Mutations in a nanobody designed against the molybdopterin synthase sulfur carrier subunit

The target was the molybdopterin synthase sulfur carrier subunit from Agaricomycotina.

Target sequence: MKPITVLYFASIRTHLGIEQESFPAPSTLSKVKAEIVSRHPDDKTKSILEGCMWSVGDEMADEDEDGDKEIKGGVVVAVIPPVSGG

Starting nanobody, numbered sequentially along the chain: QVQLVETGGGLVQPGGSLKLSCAASGSLSRFGIVGWYRQAPGKQRELVATMVHTVPLISEDSVKGRFTISRDNAKNTVYLQMNSLKPEDTAVYYCNAMETRYGLETYWGQGTQVTVSS

The two are predicted to dock like this:
């Protein structure tokens, strides 16, 4: 089964020093976010993620509305830190 | 299957501007993520700017406020507006597009040279 690929951009990409990371499928956005924090438990990662926008596949996602929706194997999730600084 | 072709590079004096274009041979709307990378001599290729769906992001602090990414899906083109160019911006600039719906597939252009004379 293909994994879920998370792509990191802007401040989260710089902070983690990695461009992407693979996660077990199927999942949800809430579980992916929690697993990112579990793998990278520092306070800065948590802070950046609390302000992020997200995309799932070809659509922007709202963590509150879409957090429990299924994400299938092979789907790409993007982590998009706030654009106010850029 | 999909070809990306960069244009707009060239030689420019410090403080000058260039606008790079990246034309896609197919529909650009299939790509949720597009971006520009650069590779200077002796350095690793680095992400400069990306557009995640409708959200533009500048990835390098050194170009923040000087470079702007945009896309025009109707014209199948991605742009990089580069202002206030510095010698440190000298590099080959590559267009990149990623499909995100059914797996990660990544496409690259051949690159266009930007040279900023000191």

Every structure described here was computed, and all statements about binding were inferred from those predictions rather than measured.

In the first round, after Tyr102Leu, the binder showed parity in predicted affinity with the starting parent sequence. Tyrosine and leucine at this CDR3 position both only grazed target Lys2 and Gly74, suggesting that the ring contributed little. Tyr102 was retained.

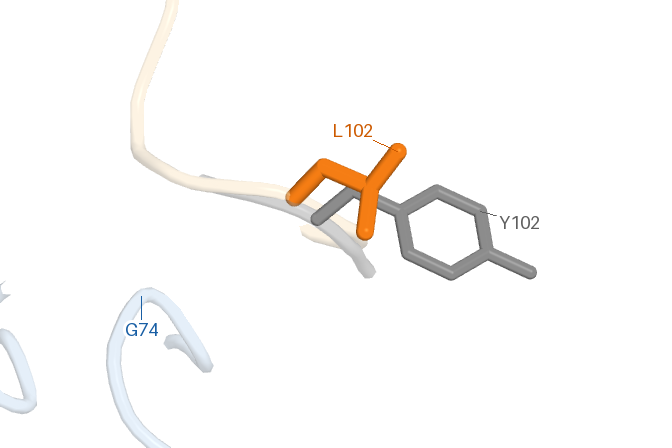
Tyr102Leu beside target Gly74, with the old side chain in gray, the new one in orange and the target in blue. These views use one predicted model apiece and draw its polar contacts as dashes; a bond that most other predictions lack is treated as absent in the text.

With Leu104Trp in place, the binder was predicted to underperform the parent sequence by a wide margin. Leu104 in CDR3 had rested against target Leu7 and Val76, whereas the mutant could not be placed reliably on the target. The indole was probably too bulky for this hydrophobic patch, and leucine was kept.

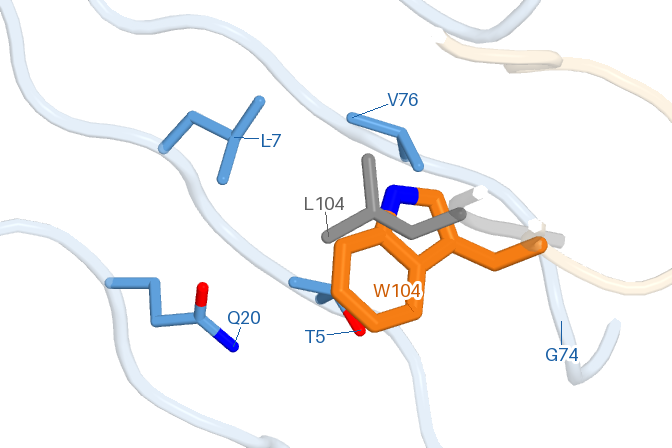
Leu104Trp with target Thr5, Leu7, Gln20, Gly74 and Val76.

When Arg101Ser was made, predicted recognition of the target continued essentially unaltered. This CDR3 residue exchanged its packing and salt bridge with target Asp58 for a hydrogen bond, while binder Thr100 lost its backbone hydrogen bond with target Val76. The positive charge thus seemed dispensable, but the mutation was not adopted.

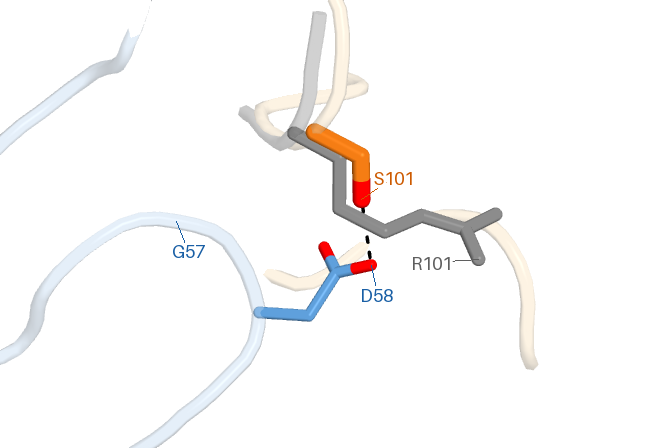
Arg101Ser with target Gly57 and Asp58.

After Ile33Phe, the binder showed a loss in predicted affinity. Ile33 in CDR1 had contacted target Phe9, and phenylalanine additionally reached Leu7, Val76 and Ala78. Binder Thr100 again lost its backbone bond with target Val76, although that loss had been tolerated in the preceding round. The ring may have crowded the interface despite its wider reach, and Ile33 stayed.

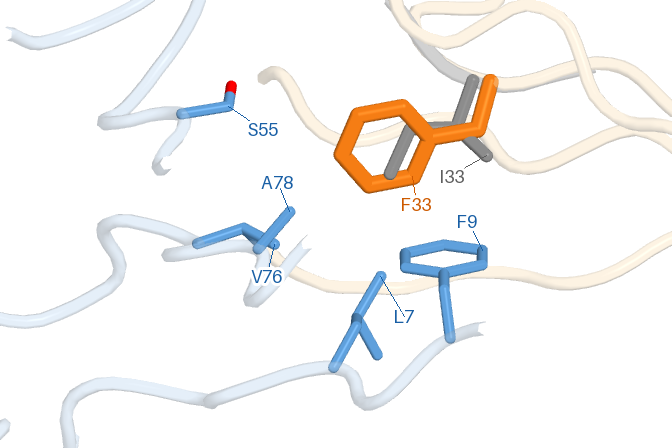
Ile33Phe with target Leu7, Phe9, Ser55, Val76 and Ala78.

With Arg101Lys and Gly103Gln together in CDR3, the binder was predicted to outbind the parent sequence. Lys101 still lay against target Asp58, though without arginine's salt bridge in this model. Gly103 had paired with the backbone of target Gly74, whereas Gln103 hydrogen-bonded to target Lys2. Neither mutation could be credited alone, and both entered the parent sequence.

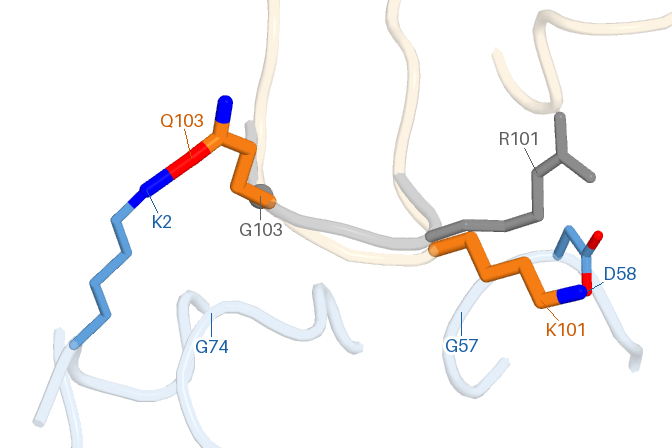
Arg101Lys and Gly103Gln with target Lys2, Gly57, Asp58 and Gly74.

When Gln103Tyr was introduced, modelled recognition remained much the same. Tyrosine gave up the bond to target Lys2 and only brushed Gly74 and Val76. Binder Thr100 lost its contacts with target Gly57 and its backbone bond with Val76, while binder His53 and Lys101 gained hydrogen bonds to target Gly57 and Asp58, respectively. These changes may have offset one another, and Gln103 was retained.

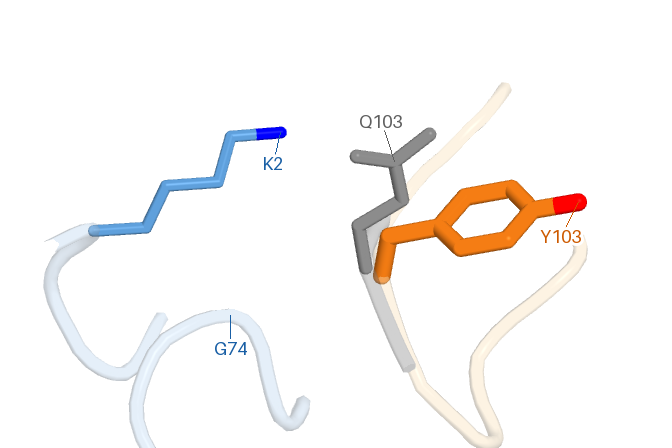
Gln103Tyr with target Lys2 and Gly74.

After Leu57Tyr and Thr100Trp, the binder showed a large loss in predicted affinity. Leu57 in CDR2 had packed against target Phe9 and Ile80, and Thr100 in CDR3 against Gly57 and Val76, but the double mutant yielded no dependable binding geometry. Either larger side chain might have obstructed the fit, and both were discarded.

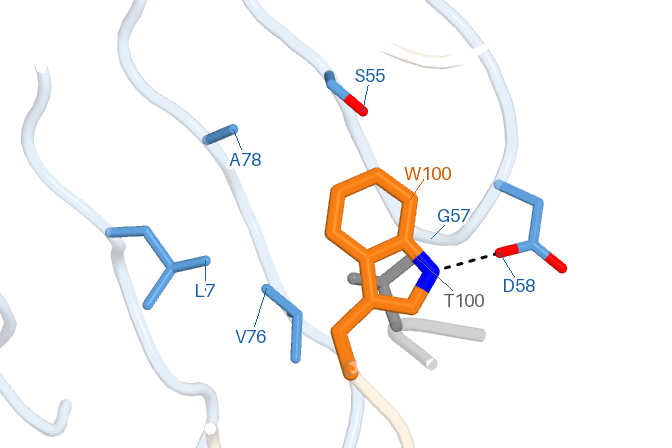
Thr100Trp with target Leu7, Ser55, Gly57, Asp58, Val76 and Ala78.

With Leu104Asn in place, the binder was predicted to fall far short of the parent sequence. Asparagine kept contact with target Val76 and hydrogen-bonded to Thr5 and the Gly74 backbone, but left Leu7. Elsewhere, binder Met98 gained packing against target Leu7 and Val76, and binder Val55 parted from target Ile80. The new contacts apparently could not replace leucine's nonpolar fit, so Leu104 remained.

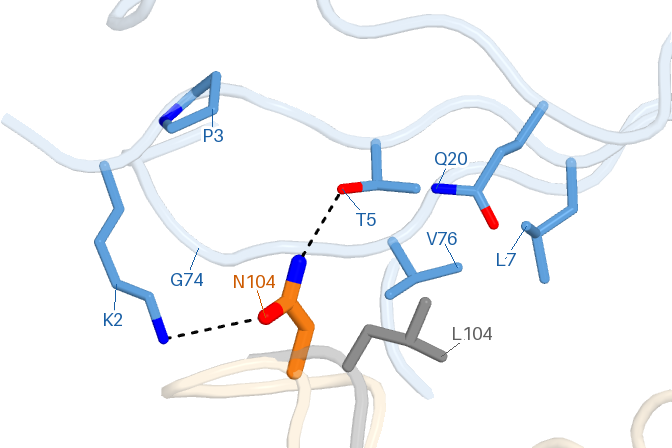
Leu104Asn with target residues including Thr5, Leu7, Gly74 and Val76.

When Thr100Arg was made, predicted recognition deteriorated sharply. Threonine had packed against target Gly57 and Val76 and hydrogen-bonded to their backbones, whereas arginine merely skimmed Asp58 and Val76. A long, charged side chain seemed ill suited to this close approach, even with a new bond from binder Lys64 to target Ser84. The mutation was rejected.

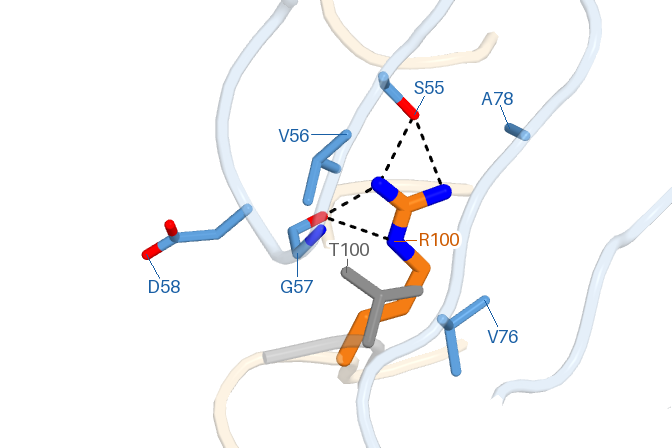
Thr100Arg with target residues including Gly57, Asp58 and Val76.

After Thr100Leu, computed affinity was on a par with that of the parent sequence. Leucine lost the hydrogen bond to target Gly57 but preserved the packing against Gly57 and Val76 and the backbone bond with Val76. Fit therefore appeared to matter more than the hydroxyl group. Thr100 was kept.

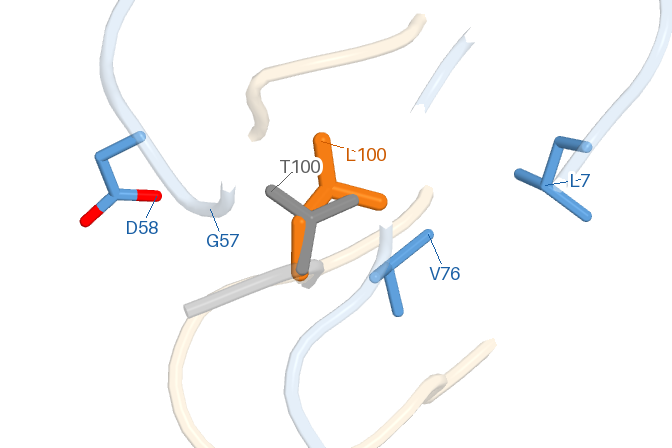
Thr100Leu with target Leu7, Gly57, Asp58 and Val76.

With Leu57Lys in place, the binder was predicted to underperform the parent sequence severely. Lysine maintained leucine's contact with target Ile80 but not with Phe9, while binder Val52 and Val55 lost their hold on Phe9 and Ile80, respectively. The charge probably unsettled this hydrophobic cluster, and Leu57 was retained.

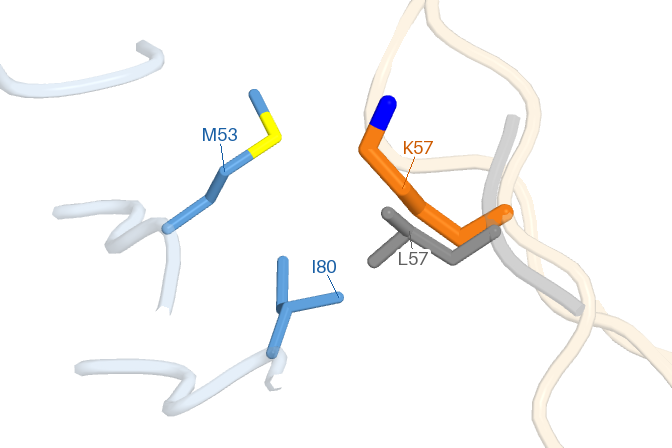
Leu57Lys with target Met53 and Ile80, the old binder superimposed on the new pose.

When Ser59Asp was introduced, predicted recognition improved. Ser59 in CDR2 had made no lasting contact with the target, whereas aspartate hydrogen-bonded to the backbone of target Ala10, and binder His53 gained packing against target Glu59. A carboxylate readily accepts a bond from a backbone amide, which may have secured the edge of the hydrophobic cluster. Asp59 was carried forward.

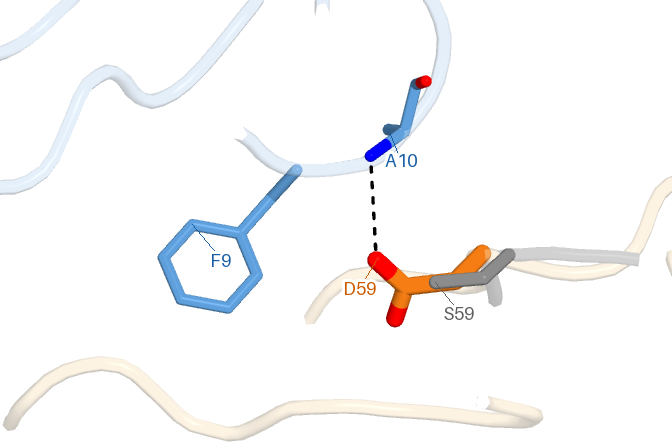
Ser59Asp with target Phe9 and Ala10.

After Gly32Thr, the binder showed a gain in predicted affinity over the parent sequence. Gly32 in CDR1 had lacked a stable target contact, and threonine only lightly touched target Ser55, Gly57 and Asp58. Binder His53 gained a hydrogen bond to target Ser55, while binder Val55 and Thr100 lost packing against target Met60 and Gly57, respectively. The benefit may have been indirect, as the contacts did not clearly explain it. Thr32 joined the parent sequence.

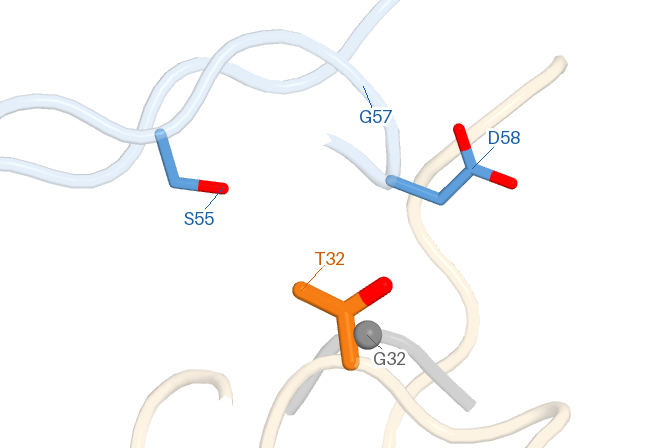
Gly32Thr with target Ser55, Gly57 and Asp58.

With Thr32Gln in place, the binder was predicted to match the parent sequence. The longer glutamine replaced threonine's glancing contacts with packing against target Asp58, suggesting that closer contact here added little. Thr32 stayed.

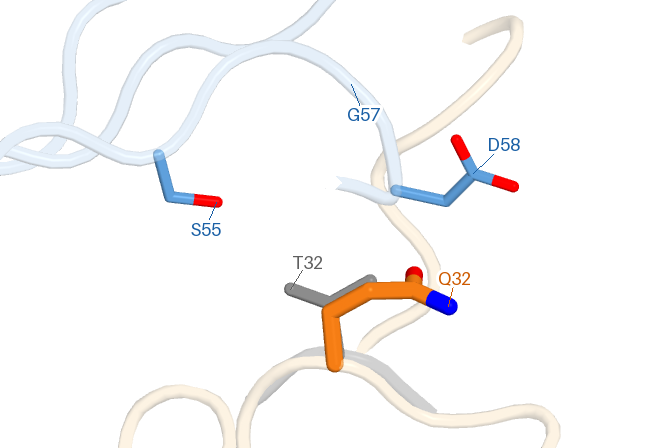
Thr32Gln with target Ser55, Gly57 and Asp58.

When Lys101Leu and Tyr102Phe were made together, modelled recognition was about unchanged. Leucine kept the packing against target Asp58 but lost the salt bridge that Lys101 formed in this parent sequence. Phe102, like tyrosine, scarcely met target Gly73, Gly74 and Val75. The charge again seemed unnecessary, and neither mutation was adopted.

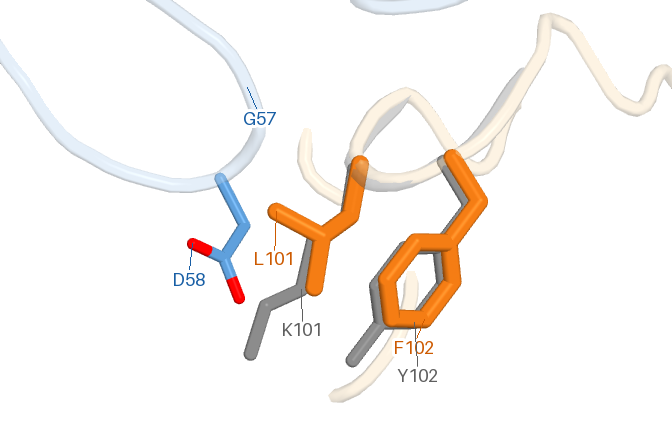
Lys101Leu and Tyr102Phe with target Gly57 and Asp58.

After Leu104Phe, the binder showed a loss in predicted affinity. Phenylalanine retained the contacts with target Leu7 and Val76 and added Thr5, while binder Thr100 regained packing against target Gly57. These contacts did not account for the decline, though the rigid ring may have fitted less well than leucine, which was kept.

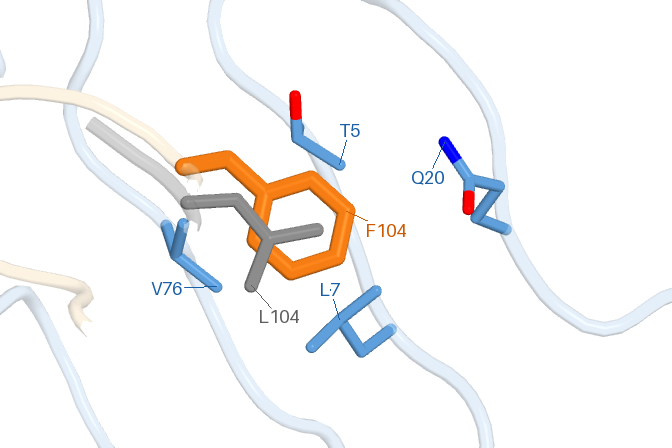
Leu104Phe with target Thr5, Leu7, Gln20 and Val76.

The best design overall carried Gly32Thr, Ser59Asp, Arg101Lys and Gly103Gln. Its interface was modelled with confidence, and it was predicted to bind far better than the starting nanobody.

Final sequence: QVQLVETGGGLVQPGGSLKLSCAASGSLSRFTIVGWYRQAPGKQRELVATMVHTVPLIDEDSVKGRFTISRDNAKNTVYLQMNSLKPEDTAVYYCNAMETKYQLETYWGQGTQVTVSS

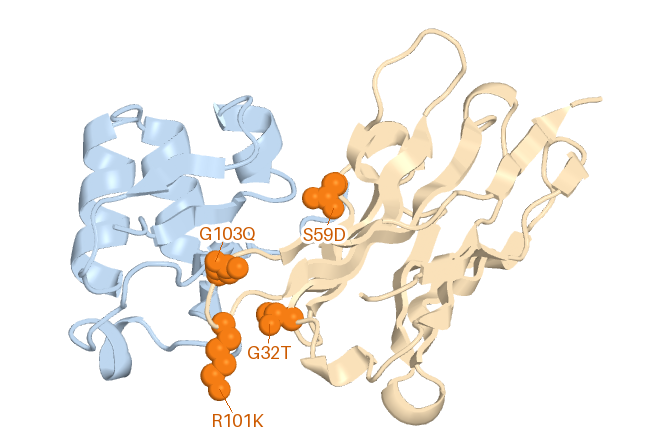
The final complex, with the target in pale blue, the binder in pale orange and side chains that differ from the start as orange spheres.

Taken together, the predictions favored medium-sized aliphatic side chains against the target's hydrophobic patches. Binder Ile33, Thr50, Val52, Val55 and Leu57 covered the surface around target Phe9 and Ile80, while binder Leu104 covered target Leu7 and Val76. Binder position 100 accepted threonine or leucine against target Val76. Binder His53, bonded to target Ser55, and framework Leu47, against target Arg13, also belonged to the interface but were never varied.

Around this core, the predictions favored polar binder residues: aspartate at 59 to meet the target Ala10 backbone, threonine or glutamine at 32, and Lys101 with Gln103 as a pair, although positions 101 to 103 tolerated other side chains. They argued against aromatic replacements at 33 and 104, asparagine at 104, positive charge at 57 or 100, and aromatic residues at 57 and 100 together. Additional contacts alone did not ensure stronger predicted binding.